The target is a DUF2267 domain-containing protein from Alphaproteobacteria.

Target sequence: MQLLIDKITAKTGLDEEHARKAVSIMLSFLHHDGPHDDVAKLFAKIPGANAMLQHAGATDDVGGLGALFGGGLGAMAAFNALTTAGLDMGQIQIVAKEVVAFARENAGDELVDNVIDAIPGLSQIV

Starting nanobody (VHH), numbered sequentially along the chain: QVQLVESGGGLVQPGGSLRLSCAASGFTISENNMIWVRQAPGKGPEWIAYIDPKGNIFRDDSTKGRFTISRDNAKNTLYLQMTSLKPEDTALYYCARFATKEDDHQYRGPGTQVTVSS

In silico complex, binder last:
């Protein structure tokens, strides 16, 4: 997990606290909007993911806009949470890409692709 | 009471242009994350463009060169300028506001119909 945070701070200019918050928002989003079984398998393979998720304590504000439209906007909820946390569009794309790259290194491409493909709009950001 | 009301839709020929408006009441557009979403009959929803309070814009690649989001803070109104319209753009167009820490509700308007046909 610290290697991921260090890559994000180096590429975005965010301090460690904001980088950790951004990663926790991304993990909470995947937990809430991703397919439950695949996300559980993914987080089991990523060191520190479950611990970071528990500290986030996030509820499902992420899912609310999708309910207005009958689903399909999952990735935009993560984008909203990250902009509210102070990230700009370029920083958000870097965080998303680095989190996915870290997940691939730890859990393999197939499991990560299953999660990405199940969330509307996420493949366009990562 | 929070309300969003879209307008400006209609029937237009391919290659035409429209500007959609979204009048907001009960909150300030410039202080919120705002989005345009469209939905064609029998299709899933498709986001189009997003603007944050700082004025940063994120646009879907499929309409990026043709559709532009903007706002007029004095009028508390969000806009979507559409150009080079195609039959595939036919849909019901909505503006929406994300939940915030201060108000955990999401809102959308009733939508405005855009129909692109010869």
């Amino acid at each position: 997990m610290q290697l991921l945070i260090d890559k994000i701070t180096a590429k975005t200019g965010l301090d460690e606290e904001h980088a950790r918050k951004a990663v926790s928002i991304m993990l909470s989003f995947l937990h809430h909007d991703g397919p439950h079984d695949d996300v559980a398998k993914l987080f089991a393979k990523i060191p520190g993911a479950n611990a970071m998720l528990q500290h986030a304590g996030a509820t499902d504000d992420v899912g609310g806009l999708g309910a207005l439209f009958g689903g399909g906007l999952g990735a935009m909820a993560a984008f909203n949470a990250l902009t509210t946390a102070g990230l700009d569009m370029g920083q958000i794309q870097i965080v998303a890409k680095e989190v996915v790259a870290f997940a691939r290194e730890n859990a393999g491409d197939e499991l990560v692709d299953n999660v990405i493909d199940a969330i509307p709009g996420l493949s366009q950001i990562v | 009471q929070v309300q969003l009301v879209e307008s400006g839709g209609g029937l237009v020929q391919p290659g035409g242009s429209l500007r959609l408006s979204c009048a907001a009441s009960g909150f300030t557009i410039s202080e919120n994350n705002m989005i345009w979403v469209r939905q064609a009959p029998g299709k899933g929803p498709e986001w189009i463009a997003y603007i944050d309070p700082k004025g940063n814009i994120f646009r879907d690649d499929s309409t990026k060169g043709r559709f532009t989001i903007s706002r007029d803070n004095a009028k508390n109104t969000l806009y979507l300028q559409m150009t080079s319209l195609k039959p595939e753009d036919t849909a019901l167009y909505y503006c929406a506001r994300f939940a915030t820490k201060e108000d955990d509700h999401q809102y959308r308007g009733p939508g405005t119909q855009v129909t692109v046909s010869s």

All structures and binding outcomes described here were predicted by computation, and none was measured in a laboratory.

## Trial 1: F58L and F98L

Changing the binder's F58 in CDR2 and F98 in CDR3 to leucine made little difference to predicted binding. Both sites lost an aromatic ring but stayed hydrophobic. Neither the variant nor the starting design could be placed reliably on the target, so there were no contacts to compare. The starting design remained the parent.

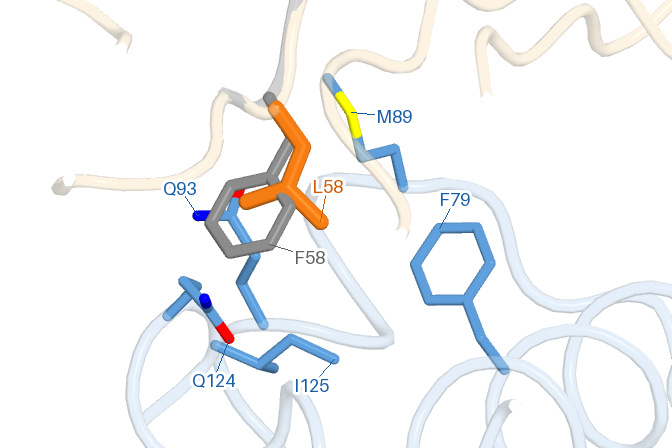
F58L near target F79, M89 and Q124, with the old binder overlaid on the new pose, the old side chain in gray, the new one in orange and target residues in blue. In every panel, a dashed line is a polar contact in that particular model; a bond that most other predictions lack is treated as absent in the text.

## Trial 2: Y50R

Y50R, in CDR2, scored below the parent and was dropped. An aromatic ring gave way to a long, positively charged side chain, but the binding mode was too uncertain to explain the result.

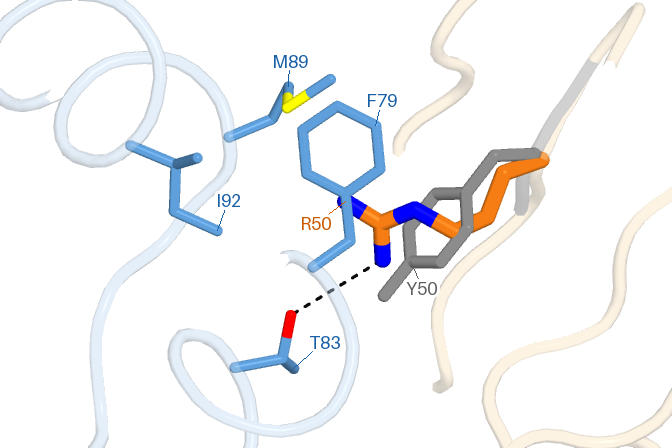
Y50R, overlaid in the variant's pose, with target F79, T83 and M89.

## Trial 3: I35V and Y50R

Pairing I35V in CDR1 with Y50R gave a predicted loss, again without reliable contacts. Valine is one carbon smaller than isoleucine, but its own effect was unclear because Y50R had already scored below the parent alone.

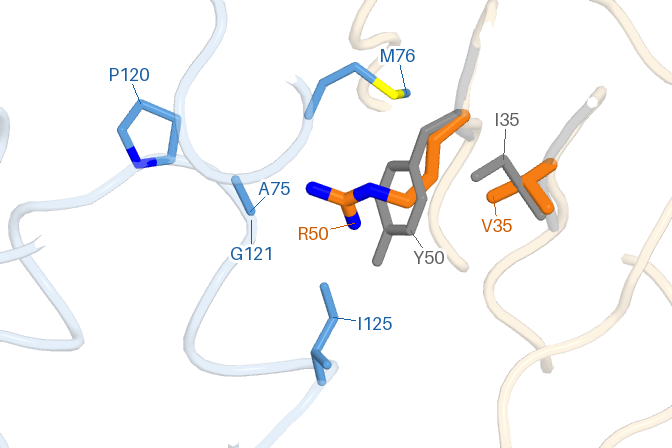
I35V and Y50R, overlaid in the variant's pose, with target M76, P120 and I125.

## Trial 4: Y50K

With Y50K, the binder scored below the parent. No dependable pose emerged, though the agreement between lysine and arginine suggested that this CDR2 site suited an aromatic ring better than a positive charge.

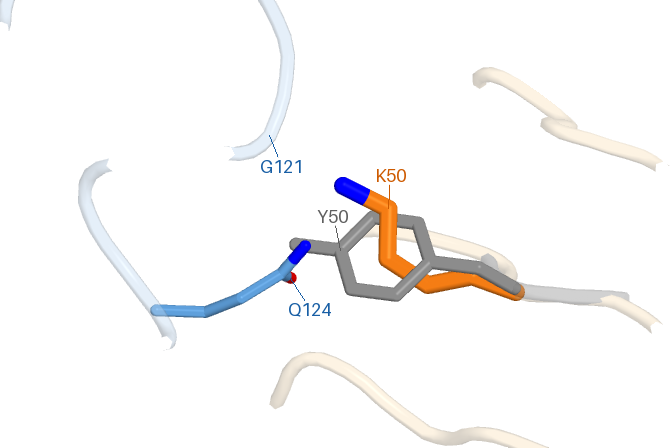
Y50K, overlaid in the variant's pose, with target G121 and Q124.

## Trial 5: F58H and F98R

A predicted loss followed F58H in CDR2 and F98R in CDR3. Both changes replaced a hydrophobic ring with a more polar group, and without a trustworthy pose the cost could not be divided between them.

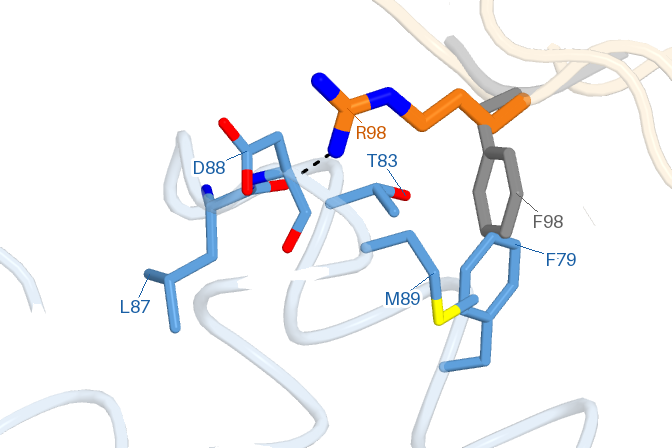
F98R, overlaid in the variant's pose, with target F79, T83 and D88.

## Trial 6: R97E and Y107R

The CDR3 pair R97E and Y107R scored below the parent. One change reversed a charge and the other added one, at opposite ends of the loop. This may have disturbed the loop's base, but no reliable contacts supported that reading.

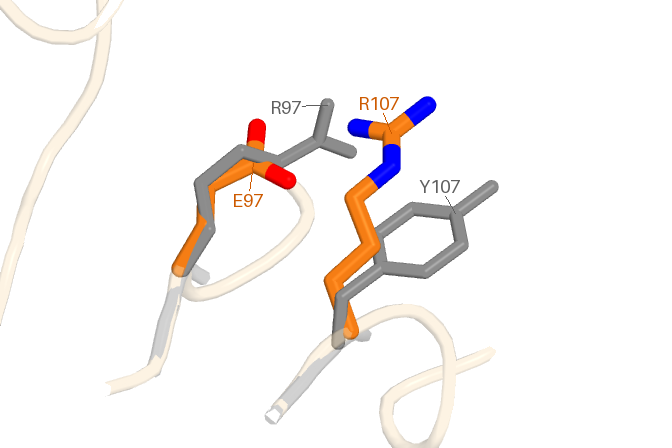
R97E and Y107R, overlaid in the variant's pose, with no target residue near enough to draw.

## Trial 7: F98K

F98K, in CDR3, brought a predicted loss. The binder's placement stayed uncertain, but this single change suggested that position 98 either needed hydrophobic character or tolerated charge poorly.

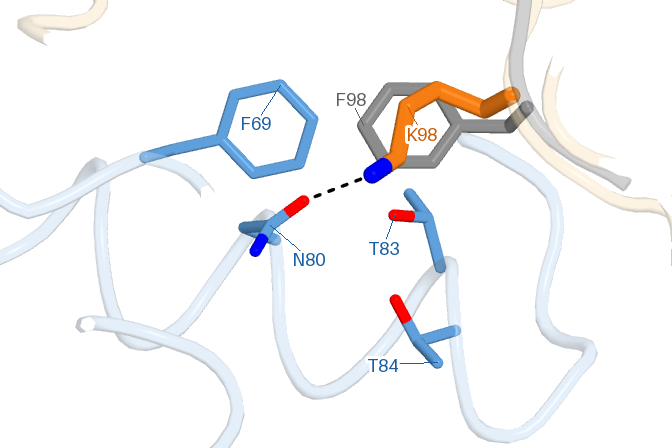
F98K, overlaid in the variant's pose, with target F69, N80 and T83.

## Trial 8: R97K

R97K scored about level with the parent and was not kept. Lysine preserved the positive charge at the start of CDR3, and the pose remained unresolved.

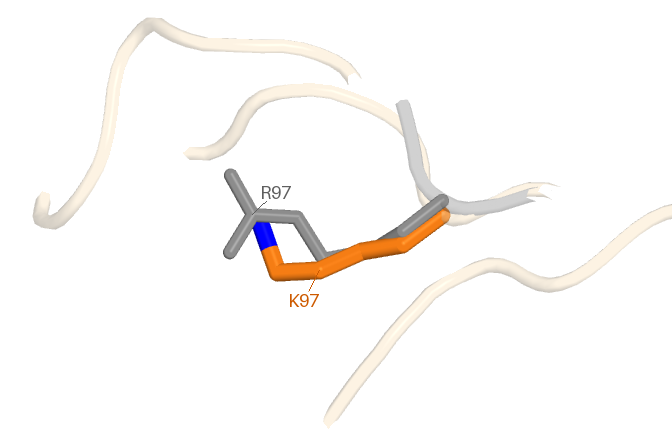
R97K, with no target residue near enough to draw.

## Trial 9: D52K

The CDR2 change D52K produced a predicted loss. It swapped a short acidic side chain for a long basic one, and there were no dependable contacts to show why that mattered.

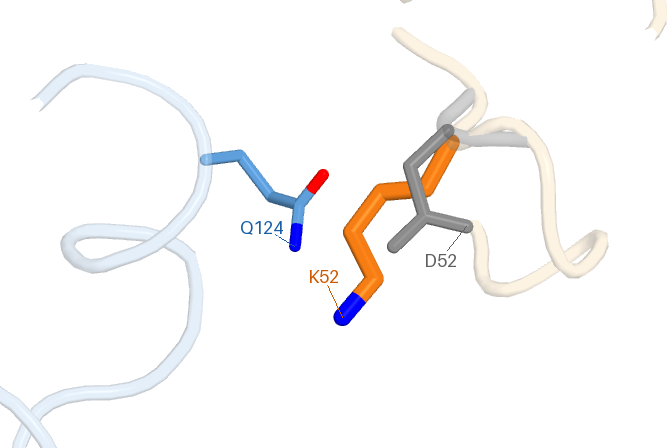
D52K, overlaid in the variant's pose, with target Q124.

## Trial 10: Q106H

Predicted binding was essentially unchanged by Q106H in CDR3, so the parent kept its glutamine. Both side chains can donate and accept hydrogen bonds, but neither could be assigned a target partner at this stage.

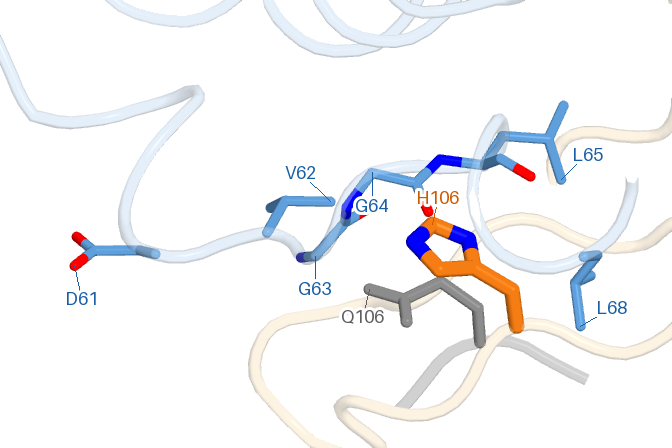
Q106H with target D61, V62, L65 and L68.

## Trial 11: F98Q

F98Q scored below the parent, still without a settled pose. Glutamine is polar but neutral, so charge alone seemed unlikely to explain the results at this CDR3 site. Loss of hydrophobic character fitted them better.

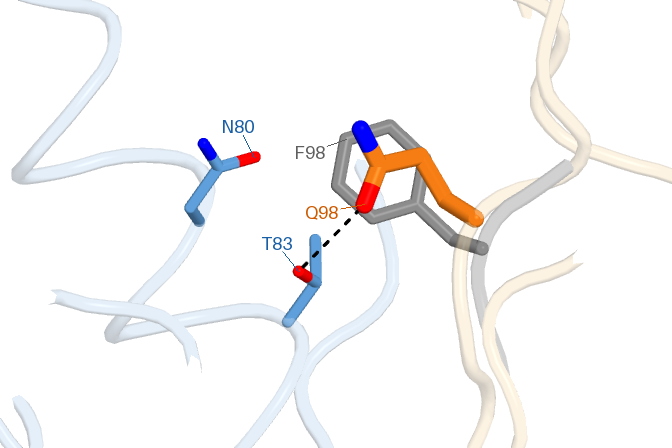
F98Q, overlaid in the variant's pose, with target N80 and T83.

## Trial 12: F98R and A99R

Together, F98R and A99R gave a predicted loss. They put two bulky positive charges in place of adjacent nonpolar CDR3 residues. With the binding mode uncertain, the share due to A99R was unknown.

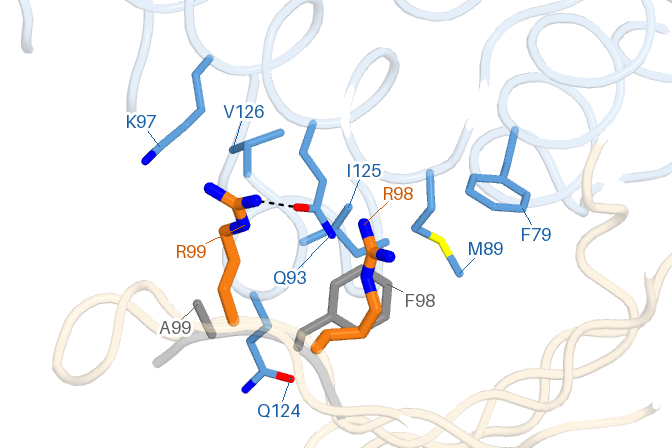
F98R and A99R, overlaid in the variant's pose, with target F79, M89 and Q124.

## Trial 13: N56K

N56K, in CDR2, roughly tied with the parent and was set aside. Lysine appeared better tolerated here than at binder positions 50 and 52, although it did nothing to settle the pose.

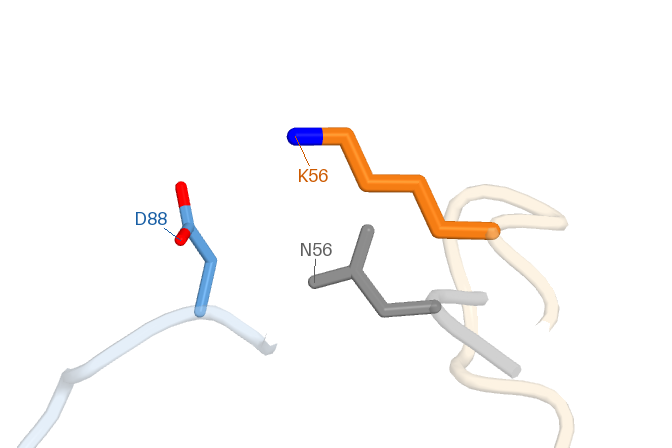
N56K with target D88.

## Trial 14: F98R

On its own, F98R scored below the parent, which was still the starting design. Contacts remained uncertain, but arginine, lysine and glutamine had now each brought a predicted loss here, pointing to a preference for a nonpolar side chain.

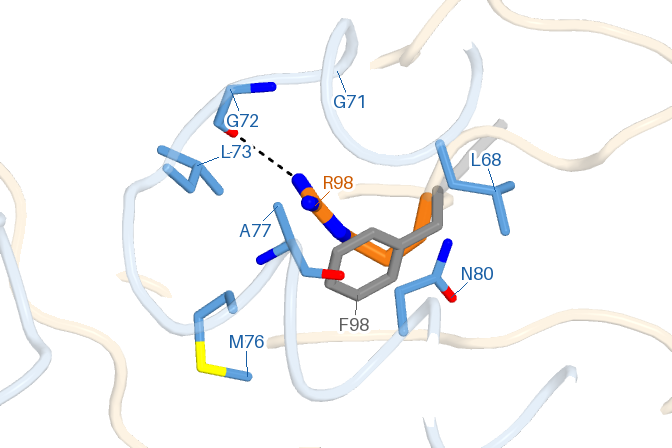
F98R, overlaid in the variant's pose, with target L68, L73, M76 and N80.

## Trial 15: F98L and A99G

Combining F98L with A99G in CDR3 gave a large predicted gain, and this variant became the parent. Where the starting design had no reliable placement, the binder's L98 now rested against target L65, F79 and N80. The backbone of G99 hydrogen-bonded to target N80 and T83, and to the backbone of T84.

Leucine offered a hydrophobic partner for the target's nonpolar side chains, while glycine, flexible and lacking a side chain, may have let the loop lie close to the target helix. F98L had made little difference when paired with F58L, but neither F98L nor A99G was tested alone, so the credit belonged to the pair.

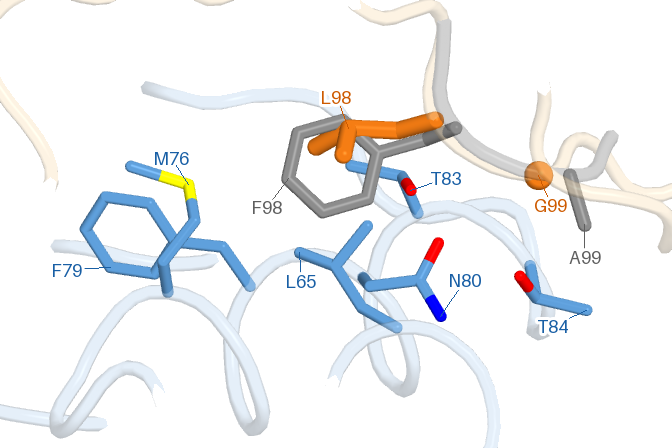
F98L and A99G, overlaid in the variant's pose, with target L65, F79, N80, T83 and T84.

## Trial 16: T100L

T100L, in CDR3, scored far below the new parent and was discarded. The binder's T100 had only grazed target T83 and T84, yet with leucine there the complex could no longer be modelled with confidence.

Such light contacts did not explain so large an effect. The bigger side chain may have crowded the neighboring backbone hydrogen bonds, or threonine's hydroxyl and branched shape may have helped hold the loop in position.

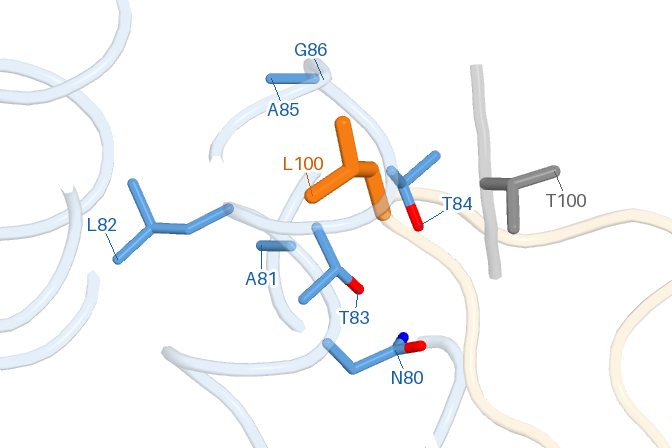
T100L, with the variant overlaid on the parent's pose, near target N80, T83 and T84.

## Trial 17: D104P

A large predicted gain came from D104P in CDR3, which joined F98L and A99G in the parent. The binder's D104 had made only glancing contact with target T84. P104 packed against that residue, and its backbone formed a hydrogen bond to target N80.

The binder also shifted on the target. Its framework residue V37 left target F69 and L73 for M76, and its P45 lost contact with F69. Meanwhile, binder I35 and W47 both came to rest on target F79. Proline removes a negative charge here and restricts the backbone, and either effect could have favored this arrangement. The benefit may therefore have been spread well beyond the changed residue.

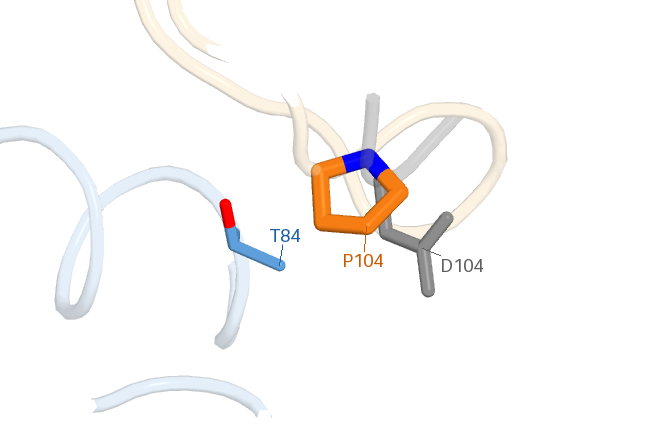
D104P with target T84.

## Trial 18: Q106P

Q106P, in CDR3, caused a large predicted loss and was not carried forward. In the parent, Q106 lay against target L68 and N80, and hydrogen-bonded to both N80 and the backbone of M76. P106 touched target G64, L65 and L68 but made neither hydrogen bond.

The pose moved as well. Binder V37 and P45 returned to target F69, with V37 giving up M76. Binder I35 and W47 both lost target F79, and W47 met M76 instead. Proline has no side-chain group for hydrogen bonding, unlike glutamine or the histidine tolerated in the starting design, so it probably removed a polar anchor. Its rigid ring may also have distorted the loop.

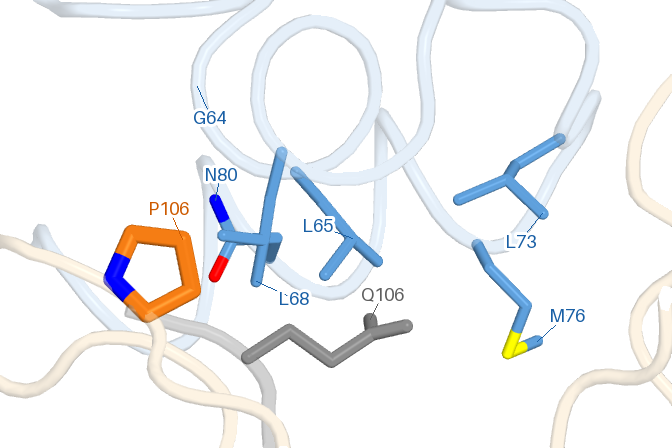
Q106P with target G64, L65, L68, M76 and N80.

## What this target wants from a binder

The best design carried F98L, A99G and D104P, scored far above the start and had a confidently predicted interface.

Final sequence: QVQLVESGGGLVQPGGSLRLSCAASGFTISENNMIWVRQAPGKGPEWIAYIDPKGNIFRDDSTKGRFTISRDNAKNTLYLQMTSLKPEDTALYYCARLGTKEDPHQYRGPGTQVTVSS

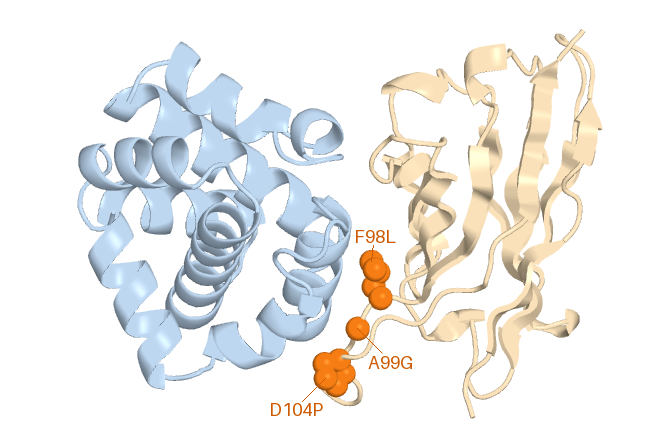
The whole final complex, with the target in pale blue, the binder in pale orange and the side chains that differ from the start as orange spheres.

The predictions favored a CDR3 that laid its backbone against the helical target residues N80, T83 and T84. Binder G99 hydrogen-bonded to all three, K101 made a backbone-to-backbone bond with T84, and P104 bonded to N80 while resting on T84. The preferred combination was a hydrophobic leucine at binder position 98 against target F79 and T83, glycine at 99, threonine at 100, proline at 104 and a hydrogen-bonding side chain such as glutamine at 106.

Beside this loop, the modelled binder covered a largely hydrophobic patch with aliphatic and aromatic side chains. Its I35 met target M76 and F79, V37 met M76, P45 met L73, and W47 reached F79, M89 and Q124. Binder Y50 and F58 both lay against target M89, while binder D60 and the W47 backbone hydrogen-bonded to target Q124. Of these binder positions, only 50 was changed alone, so the case for the others rested mainly on the model.

The predictions disfavored polar or charged residues at binder position 98, positive charges at 50 and 52, and R97E together with Y107R, all tested in the starting design. Once a pose had formed, leucine at 100 and proline at 106 each brought a large predicted loss. Proline was thus favored at 104, where it replaced a residue that contributed little contact, and disfavored at 106, where it displaced hydrogen bonds.